Interviewer: The target is the phosphotransfer (Hpt) domain of a Desulfoluna signal transduction histidine kinase. Its site mixes acidic side chains, which favour water or a countercharge, with greasy ones, which favour burial. How can a 90-residue minibinder satisfy both?

The target sequence is: MDLKAIGEDLGLEESEFLEIVELFLETAEADITRLKQAIDGHDMQTLTEAAHSLKGSAGNLGFTEIYRLSKEIETAAREHTLDSLGPVLDSIETLKGDIQDALNAKTA

The starting binder is: SGAVRRALRGFIRRVRRQPPPLRLRLAREVLRLLRQEDISPATKIRIIRALDGVVDDYRRARAAGDEARMARLASPEYLRRVDRRVRRQV

Predicted structure:
């Protein structure tokens, strides 16, 4: 994960972008918690809302794979097809972890 | 633009210190403004200043123990109204 390059595409110095990545990781963690709870409770409205929110945040920062996976969950929620979302959510958590690791390496 | 970047940096640091309901709502506004290409830099700065005003209002409501006002200020509906009001002033 090349956070410096992503920040440059947004016209930001590295340190400015890292502060924004911290906000993203916090909002992503909240959205992931909501996704898990919504899947467990079969709450399609919350599932759609949380996926839409994560999709928007990831898209705005250029985290393309999280965007794509969040869109997949959003579509599944609207179609009431929850059966295979576990692996999708696992992939999102792995990608978030990669971003967190990249941030930690820059702010150690 | 440098002016937008400076305003946003200061605002981000204030946002990070807020309680989670307000912090998460304002964080989403920060992330949205980064890619909003149909808004002039001047309008972006006015939106940031208006959201800073929301932080000030929230702190005052918290000091007063006014939980109903805190909830309103952190609501997505209120923040959308603030955004619309600023855009109409252009």
């Amino acid at each position: 994960m090349d956070l410096k390059a992503i920040g440059e595409d947004l016209g930001l110095e590295e340190s400015e972008f890292l502060e924004i990545v911290e906000l993203f990781l916090e909002t992503a963690e909240a959205d992931i918690t909501r996704l898990k709870q919504a899947i467990d409770g079969h709450d399609m409205q919350t599932l759609t809302e949380a996926a839409h929110s994560l999709k928007g945040s990831a898209g705005n920062l250029g985290f393309t794979e999280i965007y794509r996976l969040s869109k997949e969950i959003e579509t599944a929620a609207r179609e009431h097809t929850l059966d295979s979302l576990g692996p999708v959510l696992d992939s999102i958590e792995t990608l978030k972890g990669d971003i967190q690791d990249a941030l930690n390496a820059k702010t150690a | 633009s440098g002016a937008v970047r400076r305003a946003l940096r200061g605002f981000i640091r204030r946002v990070r210190r807020q309680p989670p309901p307000l912090r998460l709502r304002l964080a989403r506004e920060v992330l949205r403004l980064l890619r909003q290409e149909d808004i002039s830099p001047a309008t972006k700065i006015r939106i940031i200043r208006a959201l800073d005003g929301v932080v000030d209002d929230y702190r005052r409501a918290r000091a007063a123990g006014d939980e109903a006002r805190m909830a309103r200020l952190a609501s997505p509906e209120y923040l959308r109204r603030v955004d619309r009001r600023v855009r109409r002033q252009v």

Designer: Every structure and outcome here is a model's prediction, and none is measured. Each step makes swaps in the template, the best binder so far, and is compared with it.

Interviewer: After L24→P and V30→R, how well does this binder bind?

Designer: Far less well, by prediction, so the template stays. In the binder's second helix, L24 rests against target E26 and T27, while V30 only grazes target L23. The variant has no reliable placement. Proline may distort the helix, or arginine may bring charge too near a greasy surface.

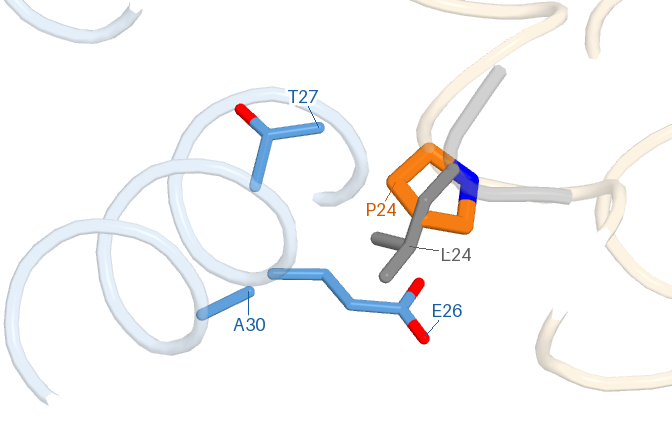
L24→P, overlaid on the template's pose near target E26, T27 and A30, with the old side chain gray, the new one orange and target residues blue. The close-ups each come from a single predicted structure, whose polar contacts are dashed; a bond that most other predictions lack is treated as absent in the text.

Interviewer: Do L24→G and R35→T favour or disfavour binding?

Designer: They disfavour predicted binding and are dropped. Binder R35 lies against target L10 and N60 and hydrogen-bonds to the N60 backbone. The new pose is uncertain, but threonine is probably too short for that job, and glycine leaves position 24 no side chain to pack with.

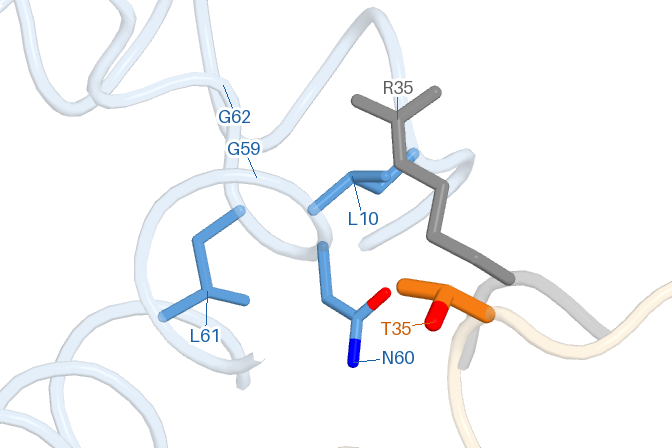
R35→T near target L10, G59, N60 and L61.

Interviewer: Do L31→F and M70→E weaken or strengthen binding?

Designer: They greatly strengthen it in the model, and this becomes the template. Binder L31, in the second helix, touched target L61 and made a backbone hydrogen bond to N60. F31 nestles among target I20, L23, F24, T27, S57 and L61, suggesting that the broad ring fills a mostly hydrophobic hollow that leucine only edges into.

Nearby, binder R23 gains contact with target L23, binder L34 reaches target L12, and binder R28 no longer sits near the like charge of target R34. Position 70 has no lasting target contact before or after, so F31 is the likelier cause, though it is not isolated.

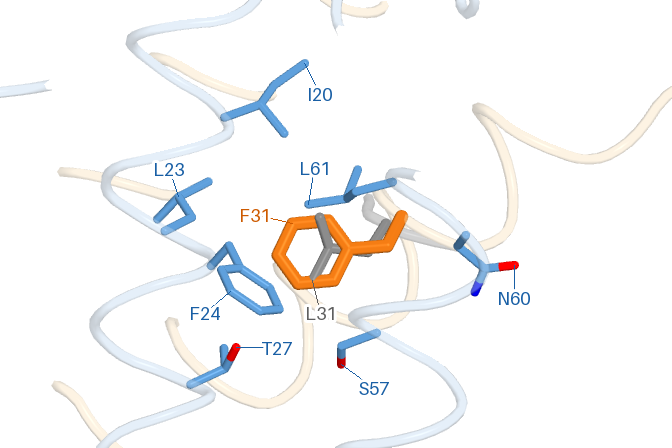
L31→F among target I20, L23, F24, T27, S57 and L61.

Interviewer: Does the variant with R5→E, R28→E and F31→H hold on more tightly?

Designer: Seemingly not; its predicted grip loosens sharply, with no dependable pose, and the template stands. Binder R5 forms a salt bridge with target E16, while R28 pairs with target D31 and hydrogen-bonds to S53. Glutamates would set acid against acid, and histidine offers the hollow a smaller, more polar ring. Any of these could contribute.

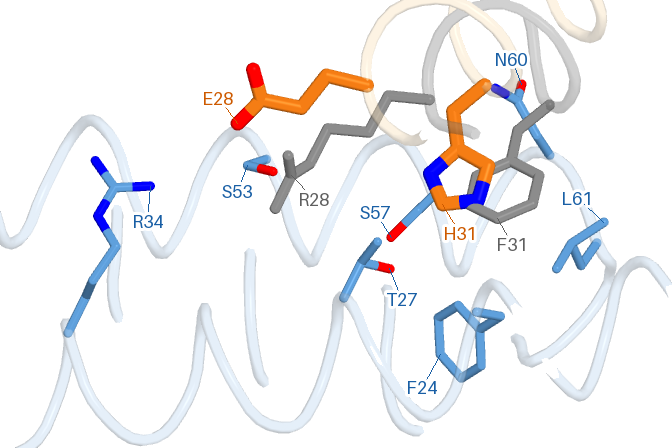
F31→H and R28→E near target F24, T27, R34, S53 and L61.

Interviewer: Do A27→V, F31→L, R32→W and R35→W sacrifice binding strength?

Designer: Yes, much predicted strength is lost, and none is kept. Binder A27 sits against target L23, R35 leans on target N60, and R32 just brushes it. The variant cannot be placed with confidence. Valine and the tryptophans may crowd the second helix's surroundings, while leucine gives up the ring's reach.

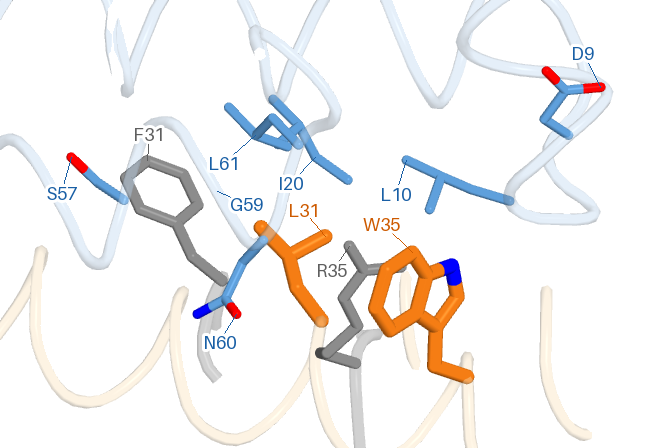
F31→L and R35→W near target L10, I20, S57, N60 and L61.

Interviewer: Good or bad for binding: F31→M and R32→Y?

Designer: Bad, the model says, so the template is unchanged. M31 keeps target F24, S57 and L61 but loses I20, L23 and T27. Y32 skims target N60 much as arginine did, and binder R13 gains contact with target E19. Methionine is hydrophobic, but its slim, flexible chain seems to cover only part of the hollow.

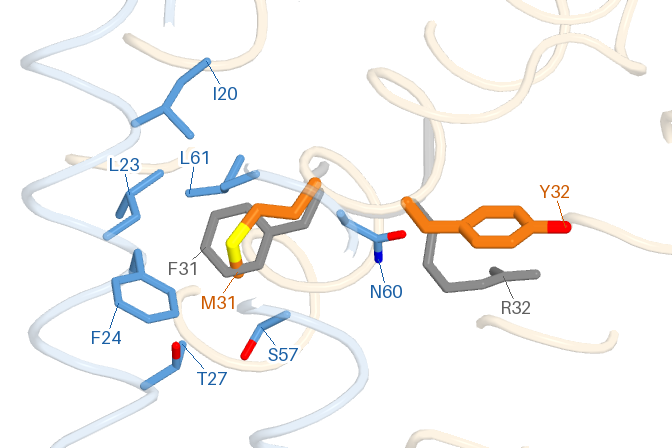
F31→M and R32→Y near target I20, L23, F24, N60 and L61.

Interviewer: How well does it bind after R16→Y, F31→M and R35→N?

Designer: Far less well in the prediction, and these are set aside. Binder R16, in the first helix, bridges to target E19 and E22 and touches L23. Tyrosine cannot make those salt bridges, and asparagine may fall short of target N60. Such losses could compound methionine's partial fit, though no trustworthy pose confirms it.

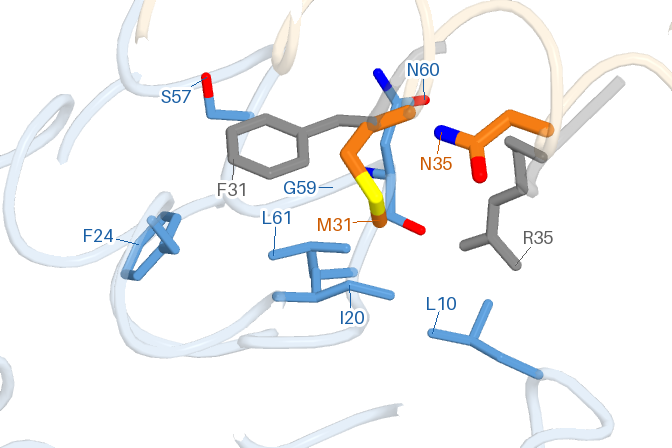
F31→M and R35→N, overlaid on the template's pose near target L10, I20, F24, N60 and L61.

Interviewer: Comment on whether R5→Y, R13→K and L24→K favour or disfavour binding.

Designer: They strongly disfavour modelled binding, so the template stays. Binder R13 hardly meets target E19, which makes the other swaps likelier causes. Tyrosine removes the charge facing target E16, and lysine replaces leucine's compact packing against target E26 and T27. The pose is unresolved, but a positive charge near an acid is apparently no guarantee of gain.

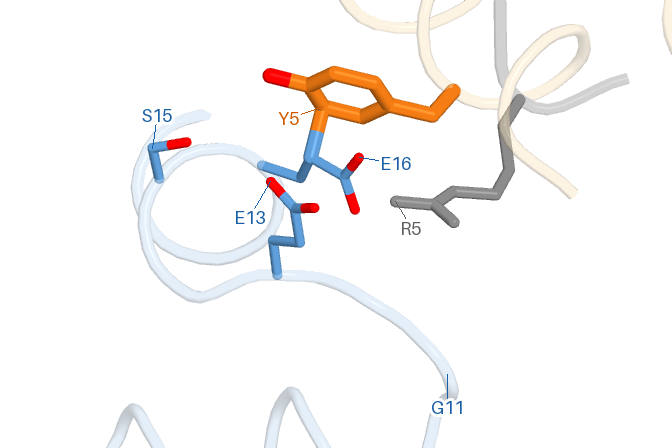
R5→Y near target G11, E13, S15 and E16.

Interviewer: Do P20→A and F31→L weaken or strengthen binding?

Designer: They greatly weaken predicted binding and are discarded. Binder P20 makes no sustained contact, so suspicion falls on taking the ring out of the hollow. That does not fully explain why the pose becomes uncertain, since the starting binder docks with L31.

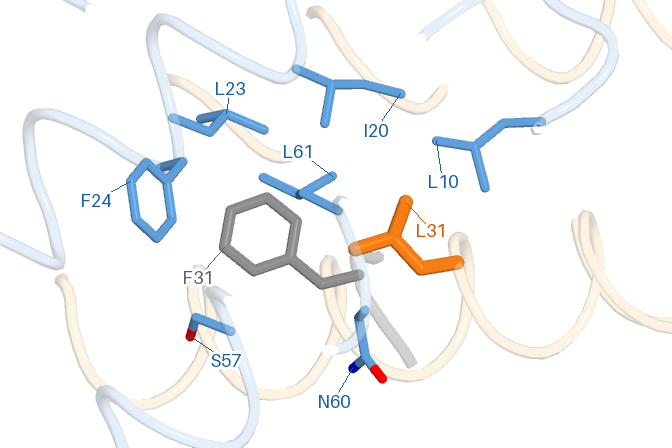
F31→L near target I20, L23, F24, S57 and L61.

Interviewer: Does the variant with R62→K and R69→A grip more tightly?

Designer: Seemingly not; its computed grip stays similar, and the template is retained. These positions, in the binder's third and fourth helices, do not steadily engage the target before or after, which probably explains the tolerance.

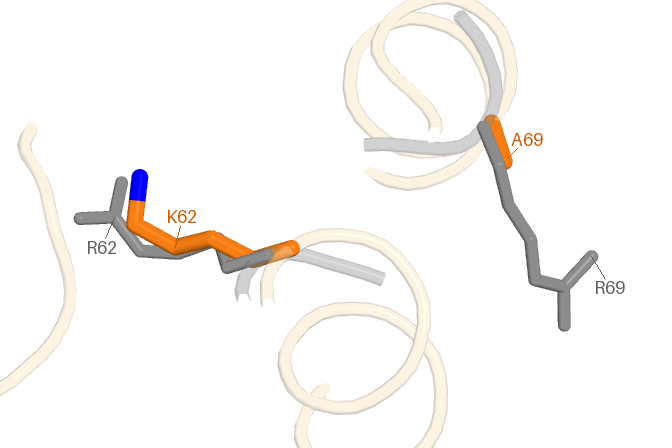
R62→K and R69→A, with no target residue close enough to draw.

Interviewer: Is strength sacrificed with L22→A, F31→L and A42→S?

Designer: Yes, heavily, by prediction, and they are not kept. Binder L22 and A42 have no regular target partners, though changing them could disturb the binder's own fold. No convincing pose emerges, and losing the ring's packing is again the simplest reading.

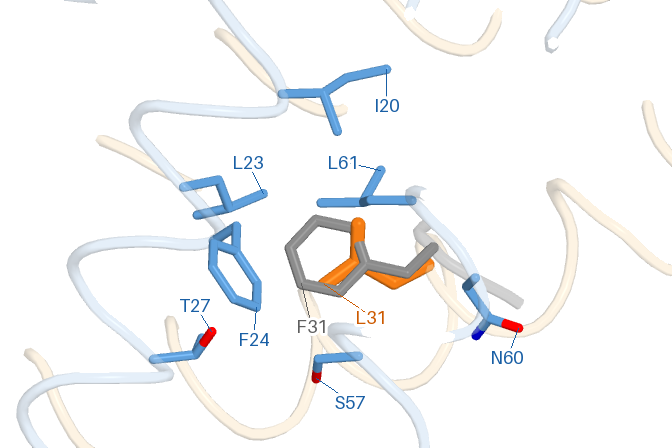
F31→L near target I20, L23, F24, T27 and L61.

Interviewer: Are R5→P and R16→N good or bad for binding?

Designer: Very bad in the model, so the template holds. Both arginines reach from the first helix to target glutamates, R5 to E16 and R16 to E19 and E22. The replacements are uncharged, and proline may also disrupt the helix. The pose becomes doubtful even with F31 present, so the ring alone appears insufficient.

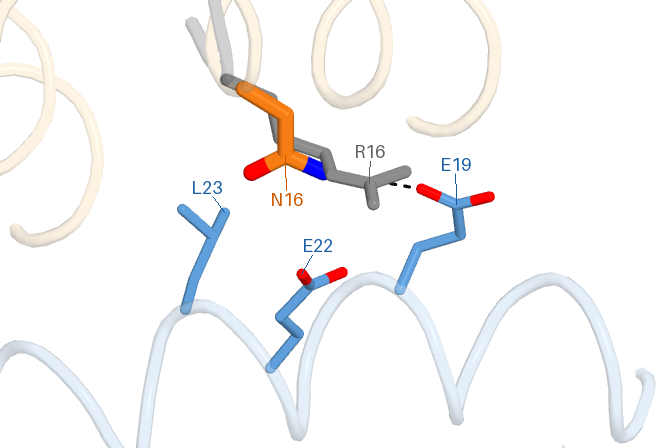
R16→N near target E19, E22 and L23.

Interviewer: After L24→Y, F31→L and R62→L, how well does it bind?

Designer: Far less well is the prediction, and the swaps are dropped. There is no secure pose to inspect. Tyrosine may fit poorly where L24 meets target E26 and T27, and binder R62 lies off the interface, but the missing F31 ring could account for much of the loss.

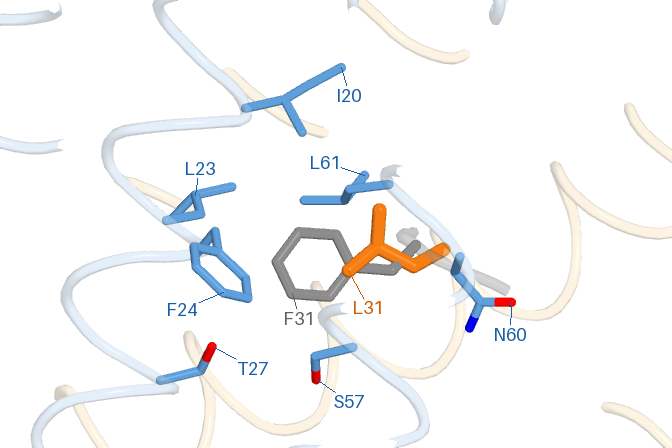
F31→L, overlaid on the template's pose near target I20, L23, F24, T27 and L61.

Interviewer: Do F11→L, E37→R and I45→V favour or disfavour binding?

Designer: They favour predicted binding, and all three enter the template. Binder E37, in a loop, had no stable contact, whereas R37 lightly brushes target D9. Trading an acid for a base may suit this acidic edge. Positions 11 and 45 stay off the interface, so the contacts explain little, and no single swap earns the credit.

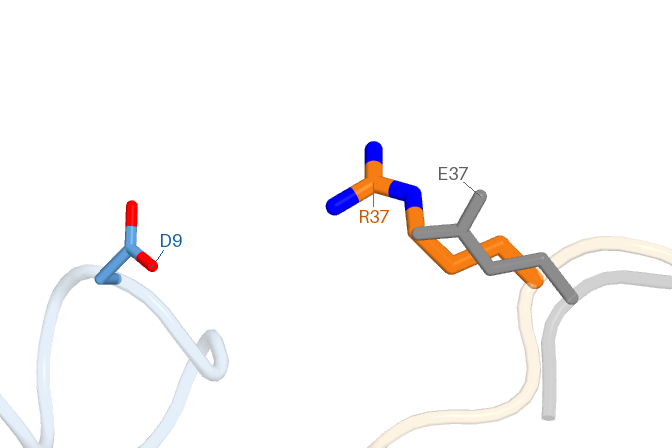
E37→R near target D9.

Interviewer: Do R16→K, R32→A, Q36→D and L79→M weaken or strengthen binding?

Designer: They strengthen modelled binding, giving a new template. Going into this step, binder R16 bridges to target E22 and touches L23; K16 gives up L23 but pairs with both E19 and E22. A32 still only grazes target N60, and positions 36 and 79 make no persistent contact. Lysine's fit between the acids is a plausible cause, though the swaps arrive together.

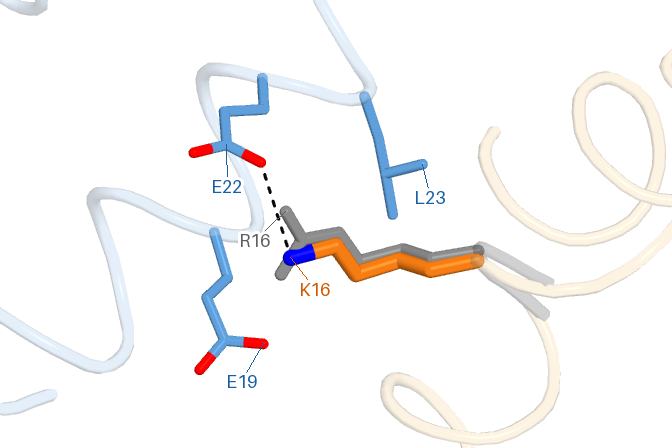
R16→K near target E19, E22 and L23.

Interviewer: Does the variant with R28→K and L34→Q hold on more tightly?

Designer: Seemingly not; its predicted grip loosens, and the template stays. K28 keeps the links to target D31 and S53 but loses arginine's packing against T27. Q34 still meets target I20 but trades L12 for L61, putting a polar amide among greasy side chains. Either change could be costly.

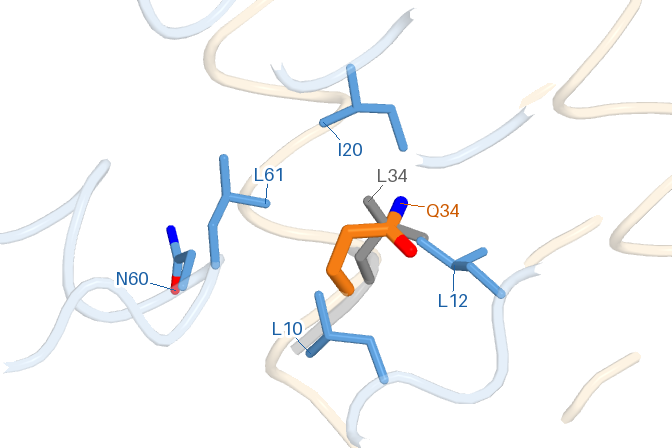
L34→Q near target L10, L12, I20, N60 and L61.

Interviewer: Which design is best overall?

Designer: The one carrying F11→L, R16→K, L31→F, R32→A, Q36→D, E37→R, I45→V, M70→E and L79→M. It is predicted to bind far better than the start, with a confidently modelled interface.

Its sequence is: SGAVRRALRGLIRRVKRQPPPLRLRLAREVFALLRDRDISPATKVRIIRALDGVVDDYRRARAAGDEAREARLASPEYMRRVDRRVRRQV

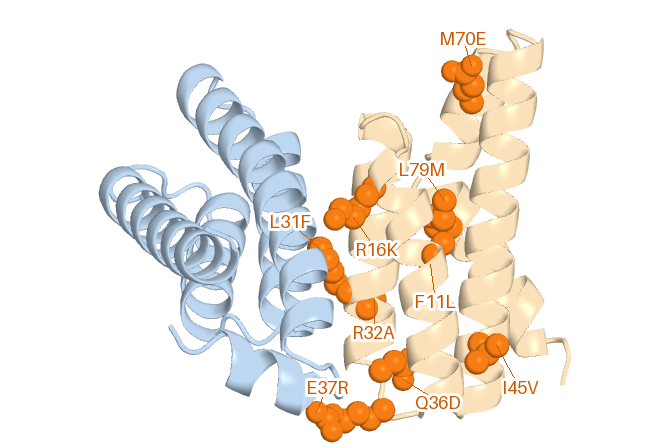
The whole final complex, with the target pale blue, the binder pale orange and side chains that differ from the start as orange spheres.

Interviewer: What does this target want from a binder?

Designer: The predictions favour a hydrophobic centre on the binder's second helix. Phenylalanine at 31 spans the hollow around target I20, L23, F24 and L61. Beside it, small A27 meets target L23, L24 covers target E26 and T27, and L34 covers target L12 and I20.

Around that centre, they favour long, positive side chains facing the target's acids: binder R5 to E13 and E16, R9 to E16, K16 to E19 and E22, R23 to E26, and R28 to D31. Binder I12 and R35 add packing against target I20 and N60, respectively.

They argue against leucine, methionine or histidine at 31, replacing the flanking leucines, neutralising or reversing the salt-bridging charges, and putting proline at helical contact positions. Because the swaps come in groups, each warning is an inference, with the strongest case for keeping F31.